Student: The target is a DUF309 domain-containing protein from Hyphomicrobiaceae.

Target sequence: MVSFGPEVRKSFPLPVWPHRPGENERPKEDLRSPVSSSLDLQLSSMNWASHDAYLYGFFLYRWGYYWEAHEIWEPVWMQCPPNSIERLLLQAIIQIANAALKESQHKTKAATRLQSIALELLREVIVRRNGACVSDSFLGVELEELEGQLQRVV

Starting binder sequence: SMSKNEALHEALLRLAEKKEEFADYFRMLAQVVDLDSDDDADVEMAYESVESAGERYGGFLRRSAAAIKMLLDGADIDDALDEVDSKSEDDDQ

Computed backbone of the complex, before any changes:
Amino acid sequence: MVSFGPEVRKSFPLPVWPHRPGENERPKEDLRSPVSSSLDLQLSSMNWASHDAYLYGFFLYRWGYYWEAHEIWEPVWMQCPPNSIERLLLQAIIQIANAALKESQHKTKAATRLQSIALELLREVIVRRNGACVSDSFLGVELEELEGQLQRVV
Amino acid sequence: SMSKNEALHEALLRLAEKKEEFADYFRMLAQVVDLDSDDDADVEMAYESVESAGERYGGFLRRSAAAIKMLLDGADIDDALDEVDSKSEDDDQ
């Protein structure tokens, strides 16, 4: 299991159960309402620590809500400018959540393939960071630590 | 003949070709598809994810969700994707 991302100090609600497509129904509550004010806000180095949708995705992921993490991060991803480093990171972490979903379905080969895709995206993030040392975090993600975790599972 | 997961994978790639500004989203979902699986989990996930995005981004994604639902219901891929391009009375708001 891949563990990564910033500490989430804010208290967020959890849906009554994690959704597993094909296995259960989605809970009725609106997943986006706790973070609706940030869904149209462009994620940046200046605001990530207070970007509620970005942080909520990590909270959801850590509690096993993998489809929900994908759902919350998707609009954050779509607001990132084309070809931005932020967009690459968001794509990588969404695929980590999708890989965790595949693991929950016992689809290990598909999970490993998604983790490989995420690893390639993360490596591009690392390359693009101008002047970065190998231990620098980006948007609260420790890039080299996450790369090491992905490398060990692919 | 196409399995259901082969049809879903192809449909998501073809939707990317039809709407350039959402191509990244459909490419990401196509990567999620497990071509070795024989259950409905990936079709259900794609339907629910694209339907949810359609609530945010307007008619193209809504019609795409309807097309994916048609695959779950057994329609062939060409019929499903024709509904996305249709100028019929389907809503596009």

Tutor: Every structure and binding outcome here is computed rather than measured.

Student: The first mutant puts tyrosine in place of binder Asp42, which salt-bridges target Lys102, and isoleucine in place of Arg56, which salt-bridges target Glu74 and touches Arg32 and Pro75. Does binding go up, down or stay flat?

Tutor: Predicted binding goes sharply down, and no reliable pose emerges. Losing both salt bridges is a plausible cause. The starting binder remains the best design so far.

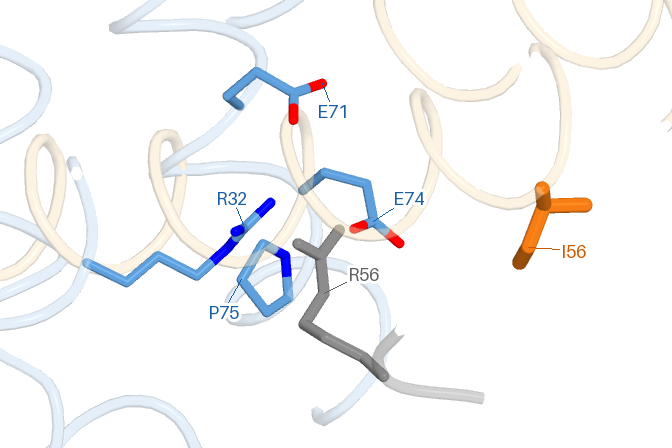
Isoleucine (orange) in place of Arg56 (gray) is overlaid on the earlier pose, with target Arg32, Glu71, Glu74 and Pro75 in blue. In every panel, a dashed line is a polar contact in that particular model; the text counts only contacts that most of the models share.

Student: How would you categorise glutamate in place of Gln31, with methionine in place of Glu44? Gln31 hydrogen-bonds to target Gln95 and, through a backbone bond, Arg113, and touches Ile117. Glu44 rests against target Pro21 and Gly22.

Tutor: Affinity-neutral, as modelled. Both replacements keep those contacts, suggesting that charge matters little at either spot. Neither is carried forward.

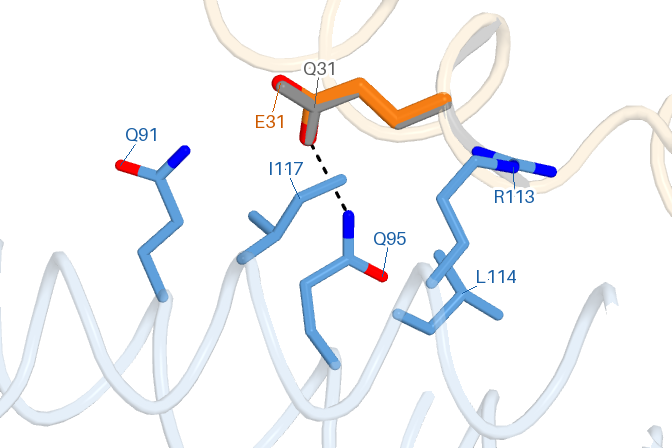
Glutamate in place of Gln31 is shown with target Gln95, Arg113 and Ile117.

Student: Before I order glycine in place of Ser52 and arginine in place of Glu55, both in the binder's third helix, do they hurt binding? Ser52 hydrogen-bonds to target Arg32 and Glu71, while Glu55 has no lasting contact.

Tutor: No, they are predicted to help, and this becomes the best design so far. Neither new residue steadily touches the target. Contacts shift elsewhere, with binder Tyr25 gaining a hydrogen bond to target His70 as Met28 loses touch with it, but nothing clearly explains the gain.

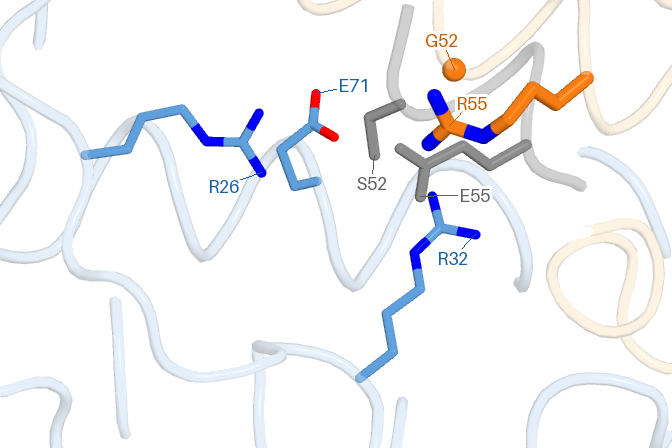
Glycine in place of Ser52 and arginine in place of Glu55 appear with target Arg26, Arg32 and Glu71.

Student: Would alanine in place of Glu21 and glutamate in place of Asp24 make a stronger or weaker binder? Glu21 touches target Met78 and Arg87; Asp24 lies against target Trp77 and salt-bridges Arg87.

Tutor: Neither; computed binding is comparable, so both are dropped. Ala21 touches only Met78, while Glu24 keeps both partners, so either acid length seems to serve.

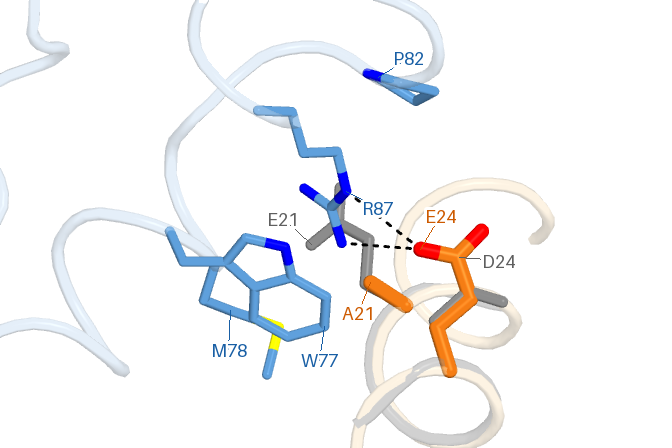
Alanine in place of Glu21 and glutamate in place of Asp24 appear with target Trp77, Met78 and Arg87.

Student: Would proline in place of Glu48 and leucine in place of Glu89 strengthen the grip? Glu48 hydrogen-bonds to target His19 and touches Arg26 and Trp67. Glu89, in a loop, has no steady partner.

Tutor: No, the modelled grip weakens, and neither is kept. Pro48 retains the packing but loses the hydrogen bond, and Leu89 stays unengaged. Proline, lacking a backbone NH, may also strain the third helix.

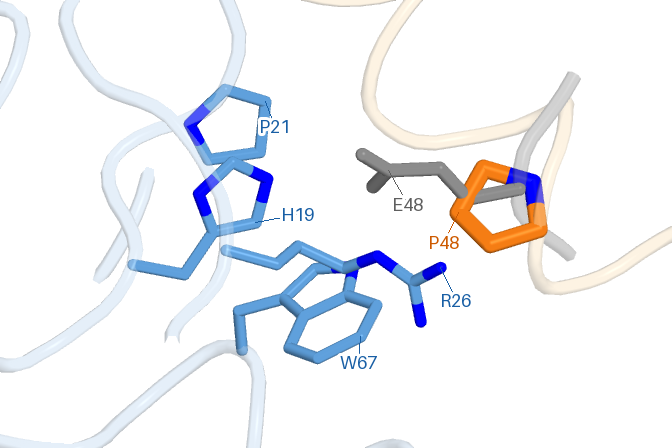
Proline in place of Glu48 is shown with target His19, Arg26 and Trp67.

Student: Take arginine in place of Asp34, a loop residue touching target Lys107 and Ala110, and histidine in place of Ser49, which grazes target His70 and Glu71. Is that a weaker or stronger partner?

Tutor: Much weaker, the prediction suggests, so it is discarded. Without a dependable pose, the reasons are guesses: target Lys107 may repel the arginine, or histidine may crowd a tight space.

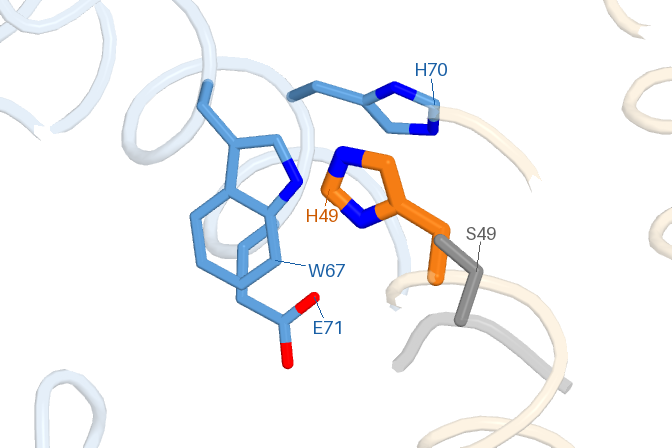
Histidine in place of Ser49 is shown with target Trp67, His70 and Glu71.

Student: Up, down or flat for leucine in place of Glu21 and asparagine in place of Lys87? The former touches target Met78 and Arg87, and the latter brushes target Asp40 and Gln79.

Tutor: Flat, by prediction, so neither stays. Leu21 adds target Pro82 to its contacts and Asn87 makes a backbone hydrogen bond with Asp40. Perhaps these loop contacts are too peripheral to count.

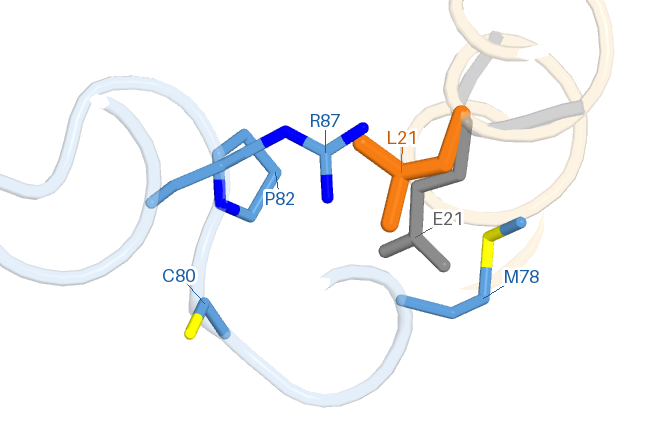
Leucine in place of Glu21 is shown with target Met78, Pro82 and Arg87.

Student: Categorise phenylalanine in place of Tyr25, with serine in place of Ala41. Tyr25 hydrogen-bonds to target His70 and lies against Glu74 and Trp77. Ala41 skims target Pro21, Gly22, Gln105 and Lys107.

Tutor: Computed to be affinity-neutral, and not adopted. Phe25 keeps the packing without the hydrogen bond, while Ser41 gains one to Lys107. The ring probably matters more than its hydroxyl.

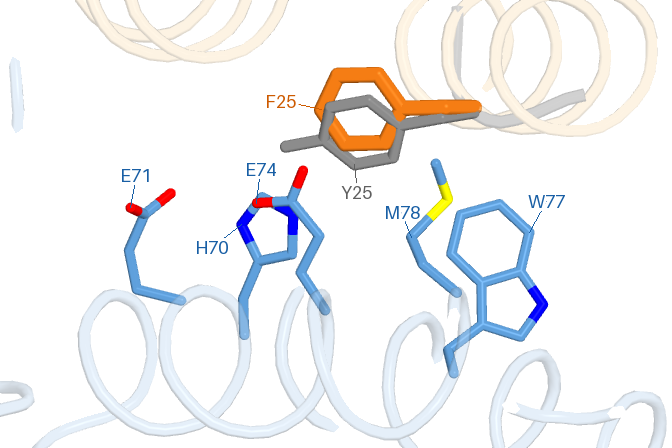
Phenylalanine in place of Tyr25 is shown with target His70, Glu74 and Trp77.

Student: Does it hurt to put histidine in place of Glu17, which touches target Pro82, and tryptophan in place of Ser37, which hydrogen-bonds to target Lys107?

Tutor: Yes, predicted binding suffers badly, so both are rejected. The binder's placement becomes uncertain. Bulky tryptophan may disrupt the loop beside Lys107, though either mutation could be responsible.

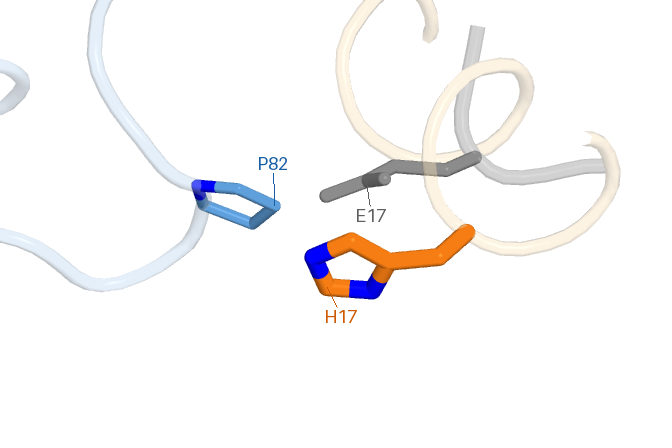
Histidine in place of Glu17 is overlaid on the earlier pose beside target Pro82.

Student: Stronger or weaker with alanine in place of Asp36 and arginine in place of Met45? Asp36 just reaches target Lys109, and Met45 sits against target Pro21 and His70.

Tutor: Far weaker in the model, with no trustworthy pose, and neither is retained. Burying a charge where nonpolar methionine sits could be costly, and removing an acid near Lys109 may contribute.

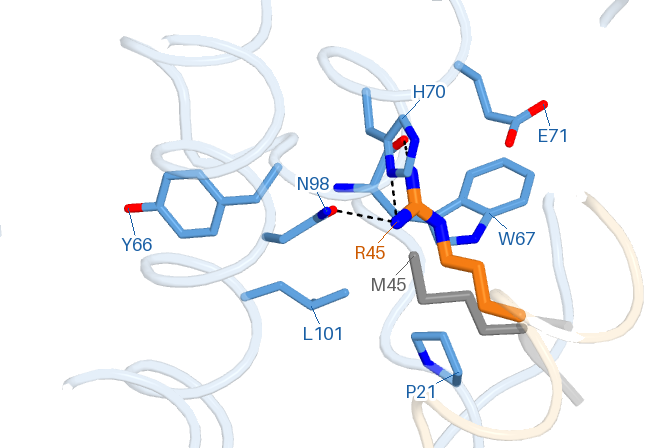
Arginine in place of Met45 is shown with target Pro21, Trp67, His70 and Leu101.

Student: Would alanine in place of that same Met45 tighten the grip, together with glutamate in place of Asp42, the salt-bridge partner of target Lys102?

Tutor: No, the expected grip is far weaker, so the best design so far stands. No pose is convincing. Since glutamate preserves the charge, lost packing at position 45 seems the likelier cause, although the longer acid might also fit poorly.

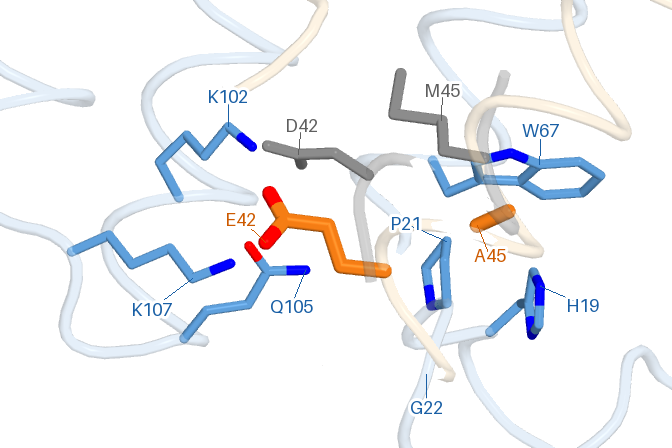
Alanine in place of Met45 and glutamate in place of Asp42 are overlaid on the earlier pose with target Pro21, Trp67 and Lys102.

Student: What about phenylalanine in place of Met45, again at target Pro21 and His70, with alanine in place of Ser64, which has no steady contact? A weaker or stronger partner?

Tutor: Much stronger, it appears from the prediction, and both join the best design so far. Phe45 keeps those contacts and adds target Trp67 and Leu101, while binder Ser49 gains a hydrogen bond to target Glu74. The ring probably fills a largely hydrophobic pocket better. Ala64 stays off the interface, but could help by stabilising the fourth helix.

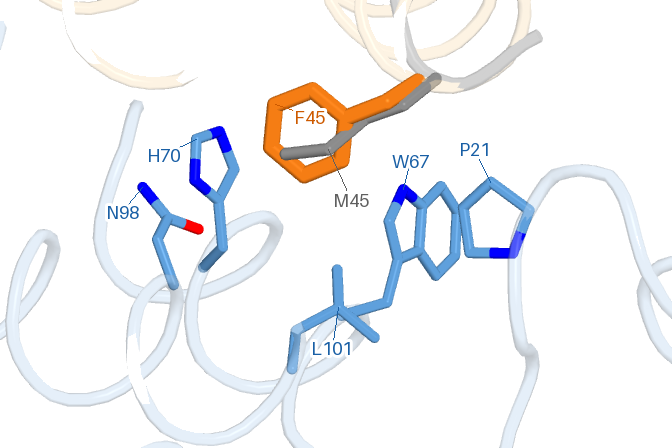
Phenylalanine in place of Met45 is shown with target Pro21, Trp67, His70 and Leu101.

Student: Up, down or flat if glutamate in place of Asp24 is now paired with serine in place of Ala41? Asp24 still engages target Trp77 and Arg87, and Ala41 still skims the patch around target Pro21.

Tutor: Flat, as computed, and neither is taken up. Glu24 keeps both contacts, and Ser41 hydrogen-bonds to the backbone of Pro21. Both positions again seem to tolerate small changes.

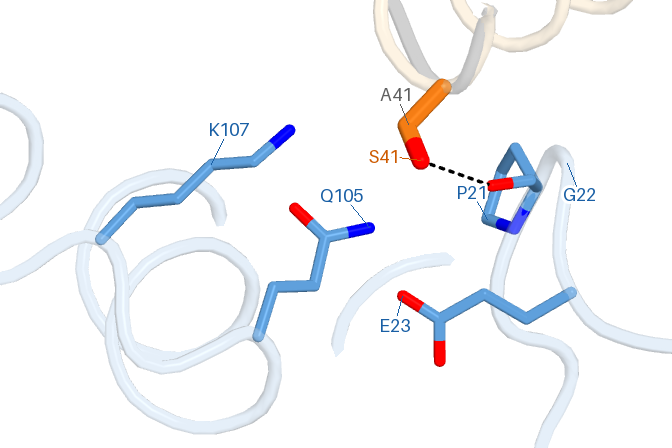
Serine in place of Ala41 is shown with target Pro21, Gly22 and Lys107.

Student: How would you class aspartate in place of Ser49, with valine in place of Arg56? Ser49 hydrogen-bonds to target Glu74. Arg56 now salt-bridges target Asp40, touches Leu39 and Pro75, and hydrogen-bonds to Leu39's backbone.

Tutor: Strongly affinity-reducing, by prediction, so both are dropped. Asp49 hydrogen-bonds to target His70 but sits near Glu71 and Glu74, which probably repel it. Val56 loses the arginine's contacts and merely grazes target Arg32, apparently lacking the reach and charge.

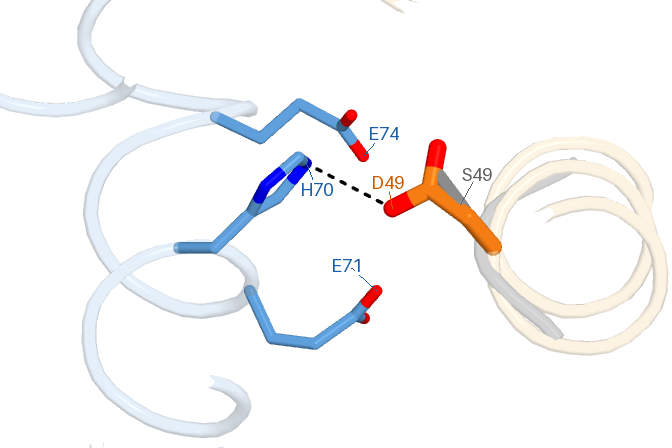
Aspartate in place of Ser49 is shown with target His70, Glu71 and Glu74.

Student: Before I order isoleucine in place of Met28 and arginine in place of Glu51, would they hurt? Met28 nestles among target His70, Trp77, Ile94 and Gln95, and Glu51 brushes target Arg26.

Tutor: No, they are modelled as essentially neutral, and are not kept. Ile28 touches target Trp77 and Gln91, and Arg51 nears the like-charged Arg26. Binder Glu48 trades target His19 for a salt bridge with Arg26, which may offset the losses.

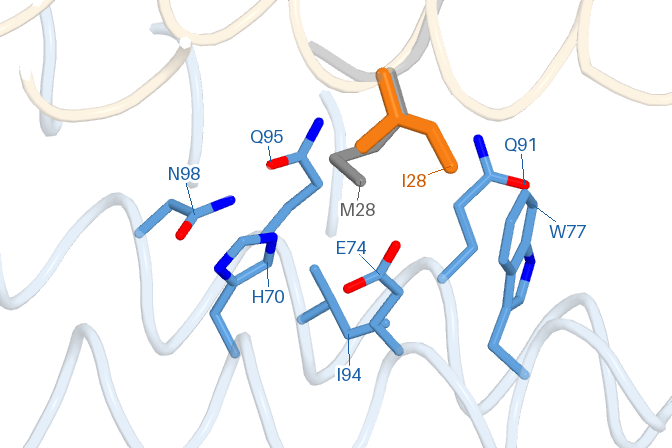
Isoleucine in place of Met28 is shown with target Trp77, Gln91 and Ile94.

Student: Stronger or weaker with serine in place of both Ala41 and Phe45? Ala41 has only its glancing contacts, while Phe45 touches target Pro21, Trp67, His70 and Leu101.

Tutor: Far weaker, as predicted, and not adopted. Ser41 hydrogen-bonds to target Lys107. Ser45 touches Pro21 and hydrogen-bonds to Trp67, but loses His70 and Leu101. Ser41 also appears in neutral mutants, so the emptied pocket is the likely cause.

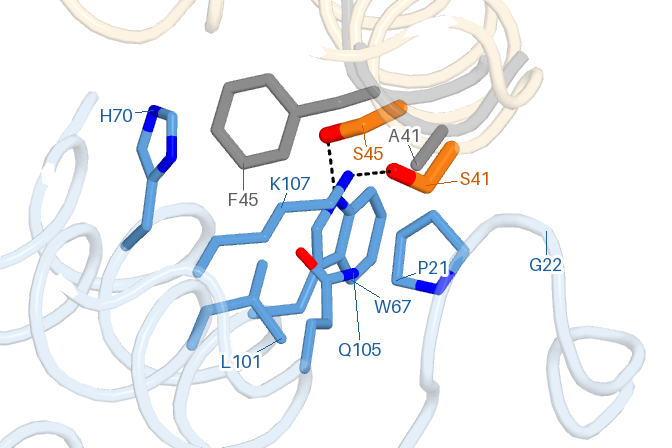
Serines in place of Phe45 and Ala41 appear with target Pro21, Trp67, Leu101 and Lys107.

Student: Which design is best overall?

Tutor: The one carrying Phe45, Gly52, Arg55 and Ala64. It has a confidently modelled interface and is predicted to bind far better than the start.

Its sequence: SMSKNEALHEALLRLAEKKEEFADYFRMLAQVVDLDSDDDADVEFAYESVEGAGRRYGGFLRRAAAAIKMLLDGADIDDALDEVDSKSEDDDQ

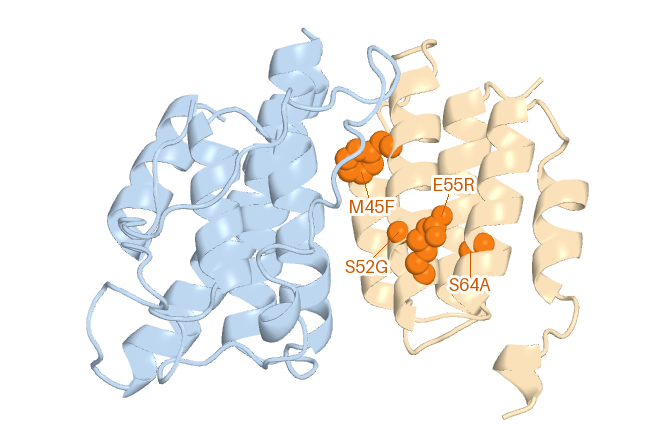
The final complex shows the target in pale blue and the binder in pale orange, with side chains that differ from the start as orange spheres.

Student: So what does this target want from a binder?

Tutor: Mutations come in pairs here, so lessons about single positions are inferences. Most clearly, the predictions favor a large hydrophobic side chain at binder position 45, phenylalanine being the best tried, against target Pro21, Trp67, His70 and Leu101. Along that helix, they favor glutamate at 48, small uncharged serine at 49 and arginine at 56. Glycine at 52 with arginine at 55 helps for unclear reasons.

Around target Trp77, they support an acid at binder position 24, an aromatic ring at 25 and a hydrophobic residue at 28, each with some latitude. They also favor keeping binder Ser37 and Asp42 paired with target Lys107 and Lys102.

They argue against small or charged residues at 45, proline at 48, bulk or negative charge at 49, and branched hydrophobic residues at 56, and more tentatively against arginine at 34 or tryptophan at 37.